Engineer: The target is D,D-heptose 1,7-bisphosphate phosphatase from Candidatus Pelagibacterales, possibly one domain of it: MKKKNKNKIQAVFLDRDGTINYDSGYTHKFSNFKFRPKVIDGLRFLSKKNFLIFIVTNQAGIAKGKFKLSDLNKLHMKLKEFLKKKNITVNEIQYCPYHPKAIIKKYQKITNLRKPGNLMIKNILKKWNVDLKRSFMLGDMPSDKLAAKRSNLYFEYVKSNFLQQVKKIEKKISNY

The starting binder is a nanobody, numbered sequentially rather than by an antibody scheme: EVQLVESGGGLVQAGGSLRLSCVASGIIIPNSLQAWYRQPPGNERDWVATIYGTLLDYADSVKGRFTVSRDNAKNTLYLQMNSLEPEDTATYYCWDDDEEIWGQGTLVTVSS

Predicted structure:
């Protein structure tokens, strides 16, 4: 049996709250999910350039009893469906429901799944043949930067013009 | 419940210095990831500096001028700001990653 040699694929790893959407605190309903300016345009640009699109998000609201895992799953399903209708495929969403100070015991945990740990990124890398040299991460928090560094991903803090930012990054990495 | 309170802001001439403090009320995890951000008038909040254990990191615009430090005994995060420029004018906020909380902010105005 011949081993099939597959090319690695460029990807973007995105924090959710404060990066894709405005952070309104414990966002868990799609009706309250407000996209930041130019994010949809930027994601469409990346999709047209054949980027895999991943979301990696700390969701300690579950651990703190602010909303349930079923609420988060419903939100993410609606988000993926909404973006799909705009020709944007989100390939995987990783989330961390744990926190060391959780009030719900089953979610009380110290884990590298929570950023600045990089286990959410590692889980994606196990499933997807990602070209790290042609990939990057955007986030709004130092924990995002550290998670990216631990995974050898280029990182930028998200800027107000998301579309312009991703165009500049894509141009830079297209020379690799 | 933990609260963060910034202080030390004010009006300063260009080239001057200020030291900001961020005092945590209550018990925080020692050597948690903490950061300073700033929000210039009419703009979004920008990252300034991070401290995480012995790791220090700075935005390019403040490298060599600003120093972040922490006194665990006083539950206080500091930002020493030297060689201030008018572009440093902003409300400065502290952040604690484990508690996922912001302080209320302290205004720094740098006049030319």
């Amino acid at each position: 049996m011949k081993k099939k040699n597959k090319n690695k694929i460029q990807a973007v790893f995105l924090d959710r709250d404060g990066t894709i959407n405005y952070d309104s605190g414990y966002t868990h309903k799609f009706s309250n999910f407000k996209f930041r300016p130019k994010v949809i345009d930027g994601l469409r640009f990346l999709s047209k350039k054949n980027f895999l699109i991943f979301i990696v998000t700390n969701q300690a609201g579950i651990a703190k009893g602010k909303f349930k895992l079923s609420d988060l799953n419903k939100l993410h399903m609606k988000l993926k469906e909404f973006l799909k209708k705009k020709n944007i495929t989100v390939n995987e969403i990783q989330y961390c429901p744990y926190h060391p100070k959780a009030i719900i015991k089953k979610y009380q945990k110290i884990t590298n799944l929570r950023k600045p740990g990089n286990l959410m990124i590692k889980n994606i890398l196990k499933k997807w043949n990602v070209d790290l040299k042609r990939s990057f991460m955007l986030g709004d928090m130092p924990s995002d930067k550290l998670a990216a560094k631990r995974s050898n991903l280029y990182f930028e803090y998200v800027k107000s013009n998301f579309l312009q930012q991703v165009k500049k990054i894509e141009k830079k990495i297209s020379n690799y | 419940e933990v609260q963060l309170v910034e202080s030390g802001g004010g009006l300063v001439q260009a080239g001057g210095s200020l030291r900001l403090s961020c005092v945590a009320s209550g018990i925080i995890i020692p050597n948690s990831l903490q950061a300073w951000y700033r929000q210039p008038p009419g703009n979004e909040r920008d990252w300034v500096a991070t401290i995480y254990g012995t790791l220090l990191d700075y935005a390019d615009s403040v490298k060599g001028r600003f120093t972040v430090s922490r006194d665990n005994a006083k539950n206080t995060l500091y930002l020493q700001m030297n060689s201030l420029e008018p572009e440093d004018t902003a409300t400065y906020y502290c952040w604690d990653d484990d508690e996922e909380i912001w302080g209320q902010g302290t205004l720094v105005t740098v006049s030319s």

What is the site like?

Analyst: The target's Pro116, Met141, Pro142, Leu146 and Tyr157 offer nonpolar surface, while Arg36, Lys64, Lys101, Arg114, Lys145 and Arg150 supply positive charge. Polar residues include His99, Asp140 and Ser143. Every structure and effect here comes from computer prediction, with nothing measured.

Engineer: Would Y52L, in CDR2, bind less well than the starting design?

Analyst: Yes, it is predicted to bind less well, so the start remains the working design. Leucine replaces an aromatic ring and hydroxyl with a smaller aliphatic group. Neither version has a reliable placement on the target, so I cannot point to a lost contact.

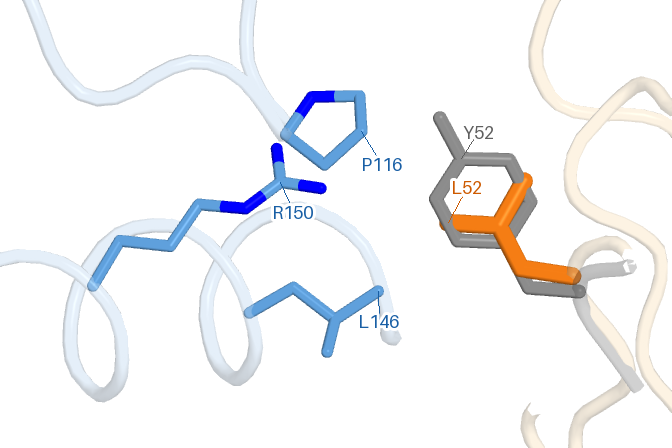
Y52L near the target's Pro116, Leu146 and Arg150, with the old side chain gray, the new one orange and target residues blue. Each close-up shows one of several predicted models, with close polar atoms joined by dashes; the discussion ignores those that don't recur across predictions.

Engineer: Is D97Y, in CDR3, harmful or helpful to the complex?

Analyst: Neither; it is predicted to be roughly neutral, and is not kept. A small acid becomes a large aromatic, but the binder's position stays uncertain, so this says little about what the site prefers.

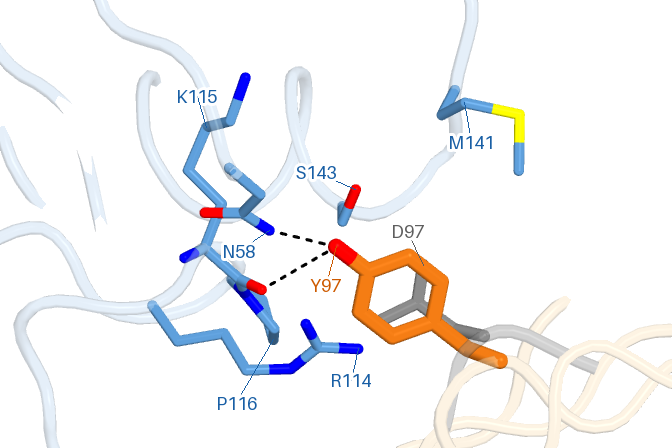
D97Y with the target's Asn58, Arg114, Lys115, Pro116, Met141 and Ser143.

Engineer: Does Q34L, in CDR1, make a better or a worse binder?

Analyst: A worse one in the model, so Gln34 stays. Leucine gives up the amide's ability to hydrogen bond, but there are no dependable contacts to explain the result.

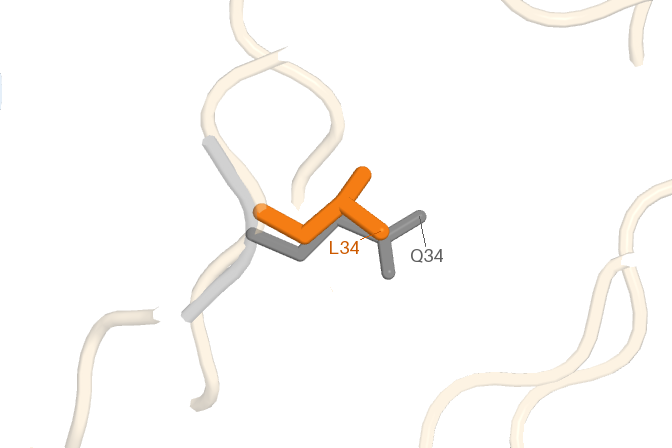
Q34L, with no target residue close enough to draw.

Engineer: Would D57Y, in CDR2, weaken binding?

Analyst: Yes, weaker binding is expected. Removing a negative charge could be costly against such a basic site, though that is an inference, since neither version docks convincingly.

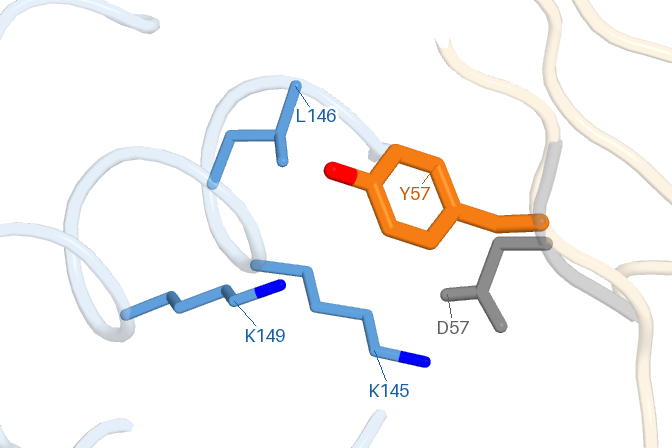
D57Y with the target's Lys145, Leu146 and Lys149.

Engineer: Does Y52I hurt or help?

Analyst: It is predicted to hurt, again with no trustworthy pose. Both leucine and isoleucine fall short of tyrosine, which suggests that hydrophobicity alone is insufficient at binder position 52.

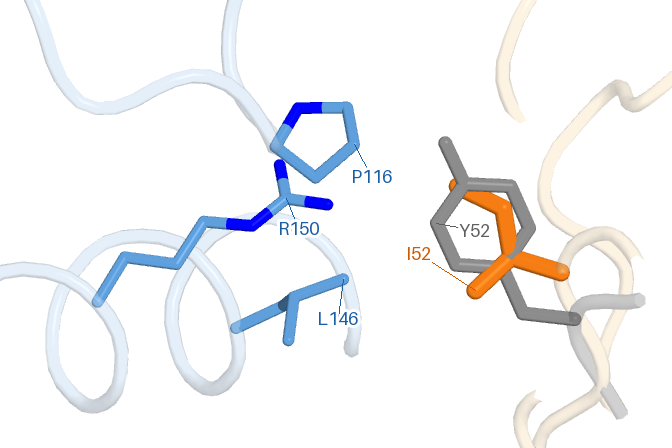
Y52I with the target's Pro116, Leu146 and Arg150.

Engineer: Is the binder better or worse with D57R?

Analyst: Worse, by the prediction. Reversing the charge could repel the target's lysines and arginines, but the placement is too uncertain to identify a partner.

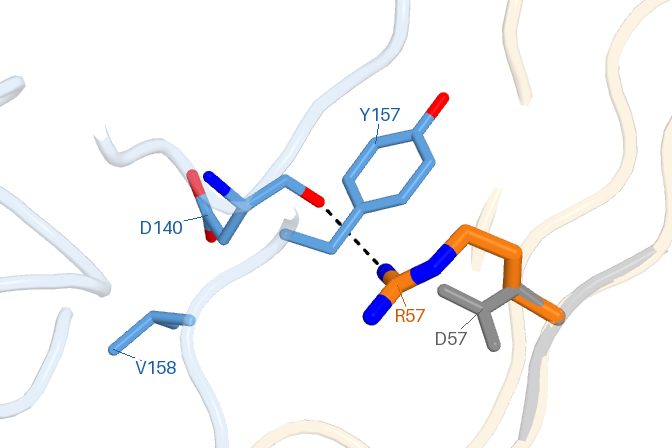
D57R with the target's Asp140, Tyr157 and Val158, the old binder overlaid on the new pose.

Engineer: Would L33K, in CDR1, bind less well than the working design?

Analyst: Yes, in the model it does. Lysine puts a flexible, positive side chain where a hydrophobic one was. Either the added charge or the lost nonpolar surface could matter, and with no settled pose I cannot separate them.

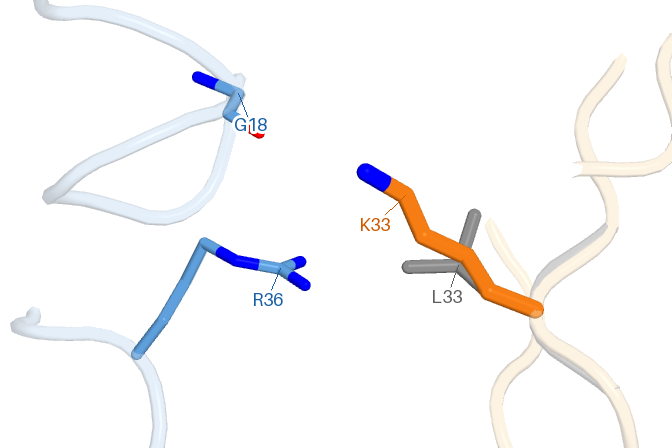
L33K with the target's Gly18 and Arg36, the old binder overlaid on the new pose.

Engineer: Is D57N harmful or helpful?

Analyst: It is predicted to be harmful, so the working design is still the start. The pose remains unresolved, but asparagine is nearly aspartate's shape without the charge. Together with tyrosine and arginine, it suggests that the negative charge is what matters here.

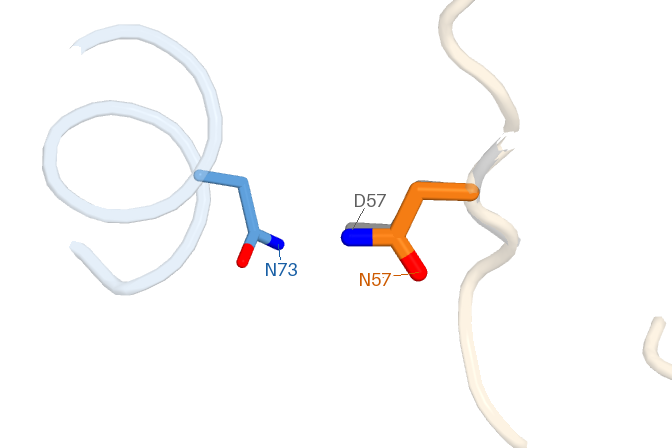
D57N with the target's Asn73, the old binder overlaid on the new pose.

Engineer: Does Y52W/D98Q, spanning CDR2 and CDR3, give a better or a worse binder?

Analyst: A better predicted binder, and it becomes the working design. Where the start had no reliable placement, the model now settles on one. The binder's Trp52 lies against the target's Pro116, Leu146 and Arg150. A broad indole ring suits proline, leucine and the long arginine side chain, which might also explain why the smaller aliphatic residues did poorly.

The binder's Gln98 hydrogen bonds to the target's Arg114 and, through its backbone, to His99. Because the changes arrive together, neither can take the credit alone.

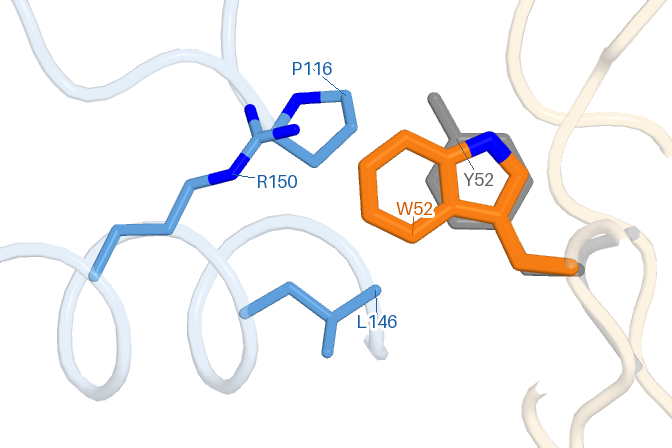
Y52W with the target's Pro116, Leu146 and Arg150.

Engineer: Would I29P/D57N, in CDR1 and CDR2, bind less well than that design?

Analyst: Yes, predicted binding is far worse, and the pair is dropped. In the working design, the binder's Ile29 rests on the target's Pro100 and Lys101, and Asp57 forms a salt bridge with the target's Lys145. The variant has no dependable pose. Proline may distort CDR1, and asparagine cannot keep the charge pairing; either could contribute.

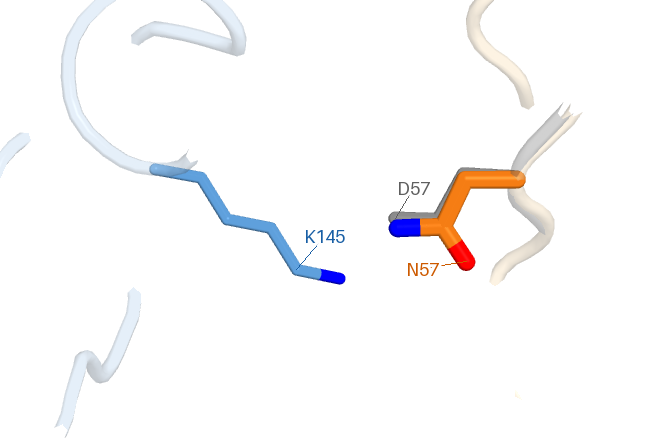
D57N with the target's Lys145, the variant overlaid on the earlier design's pose.

Engineer: Is L33I harmful or helpful to the complex?

Analyst: Very helpful in the prediction, and it joins the working design. The binder's Leu33 touches the target's Pro142, Ser143 and Leu146. Ile33 keeps those contacts and also reaches Pro116, although the binder's Ile29 loses touch with the target's Pro100.

Isoleucine branches closer to the backbone, so I infer that the same nonpolar bulk fits this patch better in that shape. A nonpolar pocket would also be consistent with lysine's poor showing.

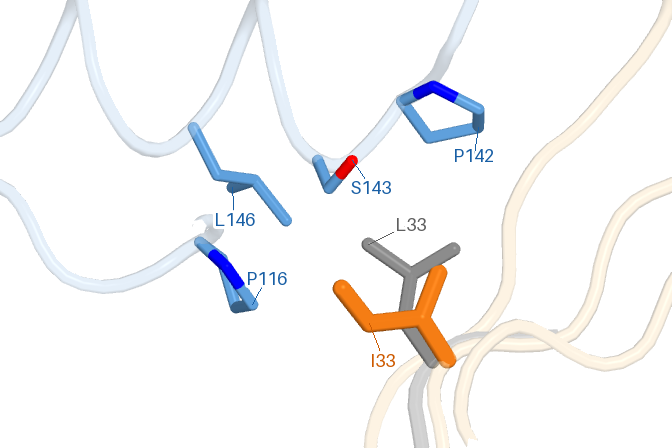
L33I with the target's Pro116, Pro142, Ser143 and Leu146.

Engineer: Does A35L/Q98H, in CDR1 and CDR3, make the binder better or worse?

Analyst: Far worse as modelled, so neither is kept. Beforehand, the binder's Ala35 just grazes the target's Pro142, and the backbone of Gln98 hydrogen bonds to the target's His99. Afterward, the binder cannot be placed reliably. Leucine may crowd a tight spot, or histidine's ring may shift CDR3, but the pair does not tell us which.

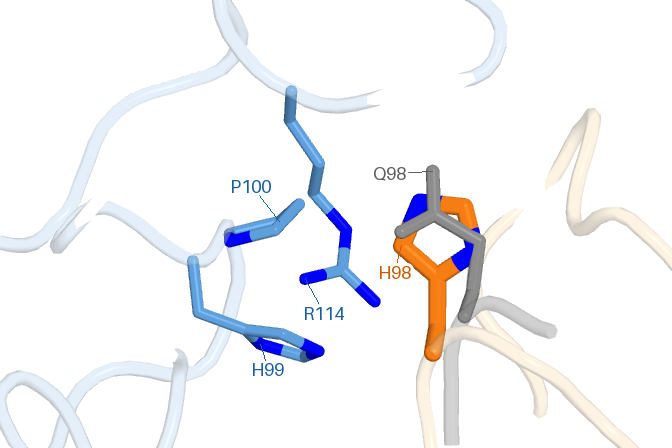
Q98H with the target's His99, Pro100 and Arg114.

Engineer: Would I27R/D57T, in CDR1 and CDR2, weaken binding?

Analyst: Yes, binding is expected to be much weaker, and the working design stands. The binder's Ile27 only brushes the target's Lys101, while Asp57 pairs with Lys145; the variant loses any clear pose. Arginine would bring positive charge near one lysine as threonine removes the acid facing another. Both are plausible costs, and neither is isolated.

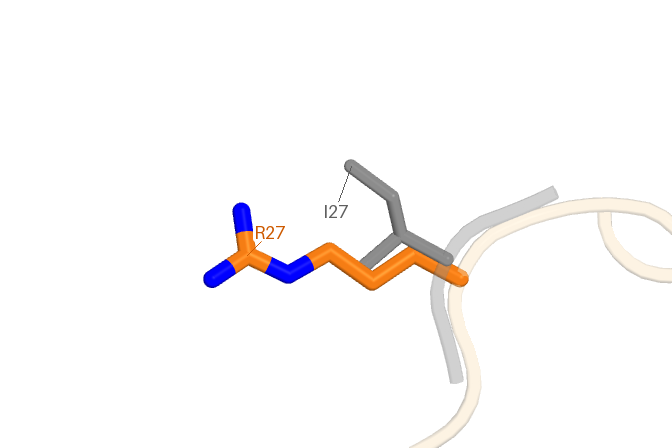
I27R, with no target residue close enough to draw.

Engineer: Does T50S/D57N, both in CDR2, hurt or help?

Analyst: It hurts badly in the model and is discarded. The binder's Thr50 sits against the target's Pro142, and serine lacks its methyl group. Asn57 again removes the charge that pairs with the target's Lys145, and the placement becomes unreliable. Since D57N is unfavorable alone in the starting design, I cannot assume that serine is responsible.

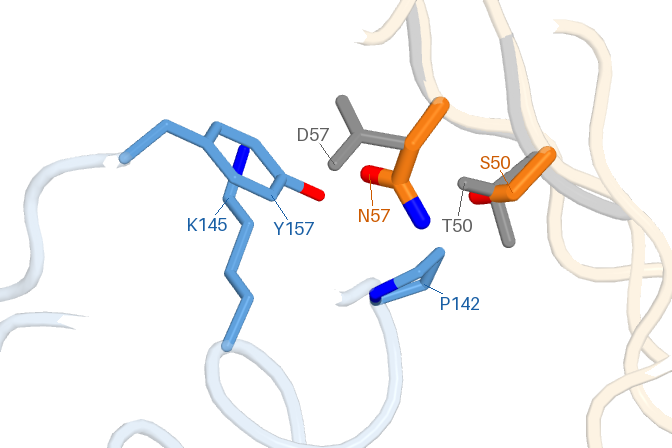
T50S/D57N with the target's Pro142, Lys145 and Tyr157, the variant overlaid on the earlier design's pose.

Engineer: Does W95L, in CDR3, turn this into a better or a worse binder?

Analyst: A far better one by prediction, and it is carried forward. Both Trp95 and Leu95 contact the target's Met141, so the visible differences lie elsewhere. The binder's Asp97 now nestles against the target's Ser143 and hydrogen bonds to its backbone. The backbone hydrogen bond to the target's Arg114 passes from Asp97 to Gln98, and the binder's Glu100 gives up a salt bridge with the target's Lys64.

My inference is that the smaller leucine preserves the nonpolar contact while giving CDR3 room to seat itself better.

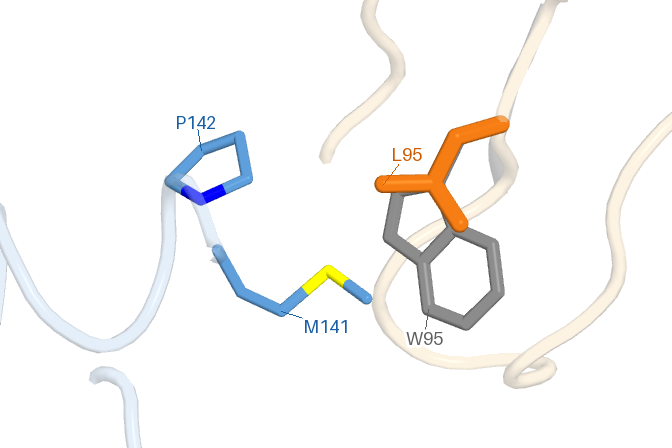
W95L with the target's Met141 and Pro142.

Engineer: Which design is best overall?

Analyst: The one carrying L33I/Y52W/W95L/D98Q, which has a confidently modelled interface and is predicted to bind far better than the start: EVQLVESGGGLVQAGGSLRLSCVASGIIIPNSIQAWYRQPPGNERDWVATIWGTLLDYADSVKGRFTVSRDNAKNTLYLQMNSLEPEDTATYYCLDDQEEIWGQGTLVTVSS

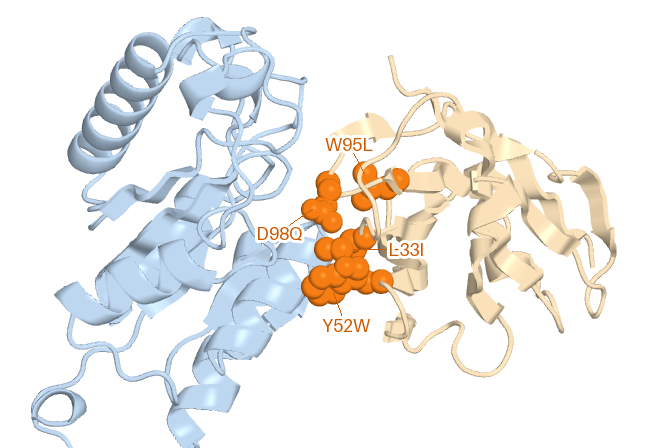
The whole final complex, with the target pale blue, the binder pale orange and the side chains that differ from the start as orange spheres.

Engineer: What does this target want from a binder?

Analyst: The predictions favor a closely fitted nonpolar center. That means a branched isoleucine at binder position 33 against the target's Pro116, Pro142, Ser143 and Leu146, and leucine rather than tryptophan at 95 against Met141. They also favor a large aromatic at 52 over Pro116, Leu146 and Arg150, though tryptophan appears only together with Gln98. The binder's Thr50 and Leu55 add packing, as do framework residues Tyr37, Trp47 and Trp102, but none is changed on its own.

Around that center, they favor acids facing the target's positive charges. The best supported is the binder's Asp57 opposite Lys145, since every variant replacing it fares worse. In the final model, the binder's Glu44, Glu99 and Glu100 also pair with the target's Arg36, Lys101 and Arg114, respectively, while Asp97 and Gln98 hold CDR3 to the target with hydrogen bonds.

The predictions argue against removing the acid at 57, putting lysine at 33 or leucine at 34, and using leucine or isoleucine at 52. Arginine at 27, proline at 29, leucine at 35, serine at 50 and histidine at 98 also call for caution, though each appears only within an unfavorable pair.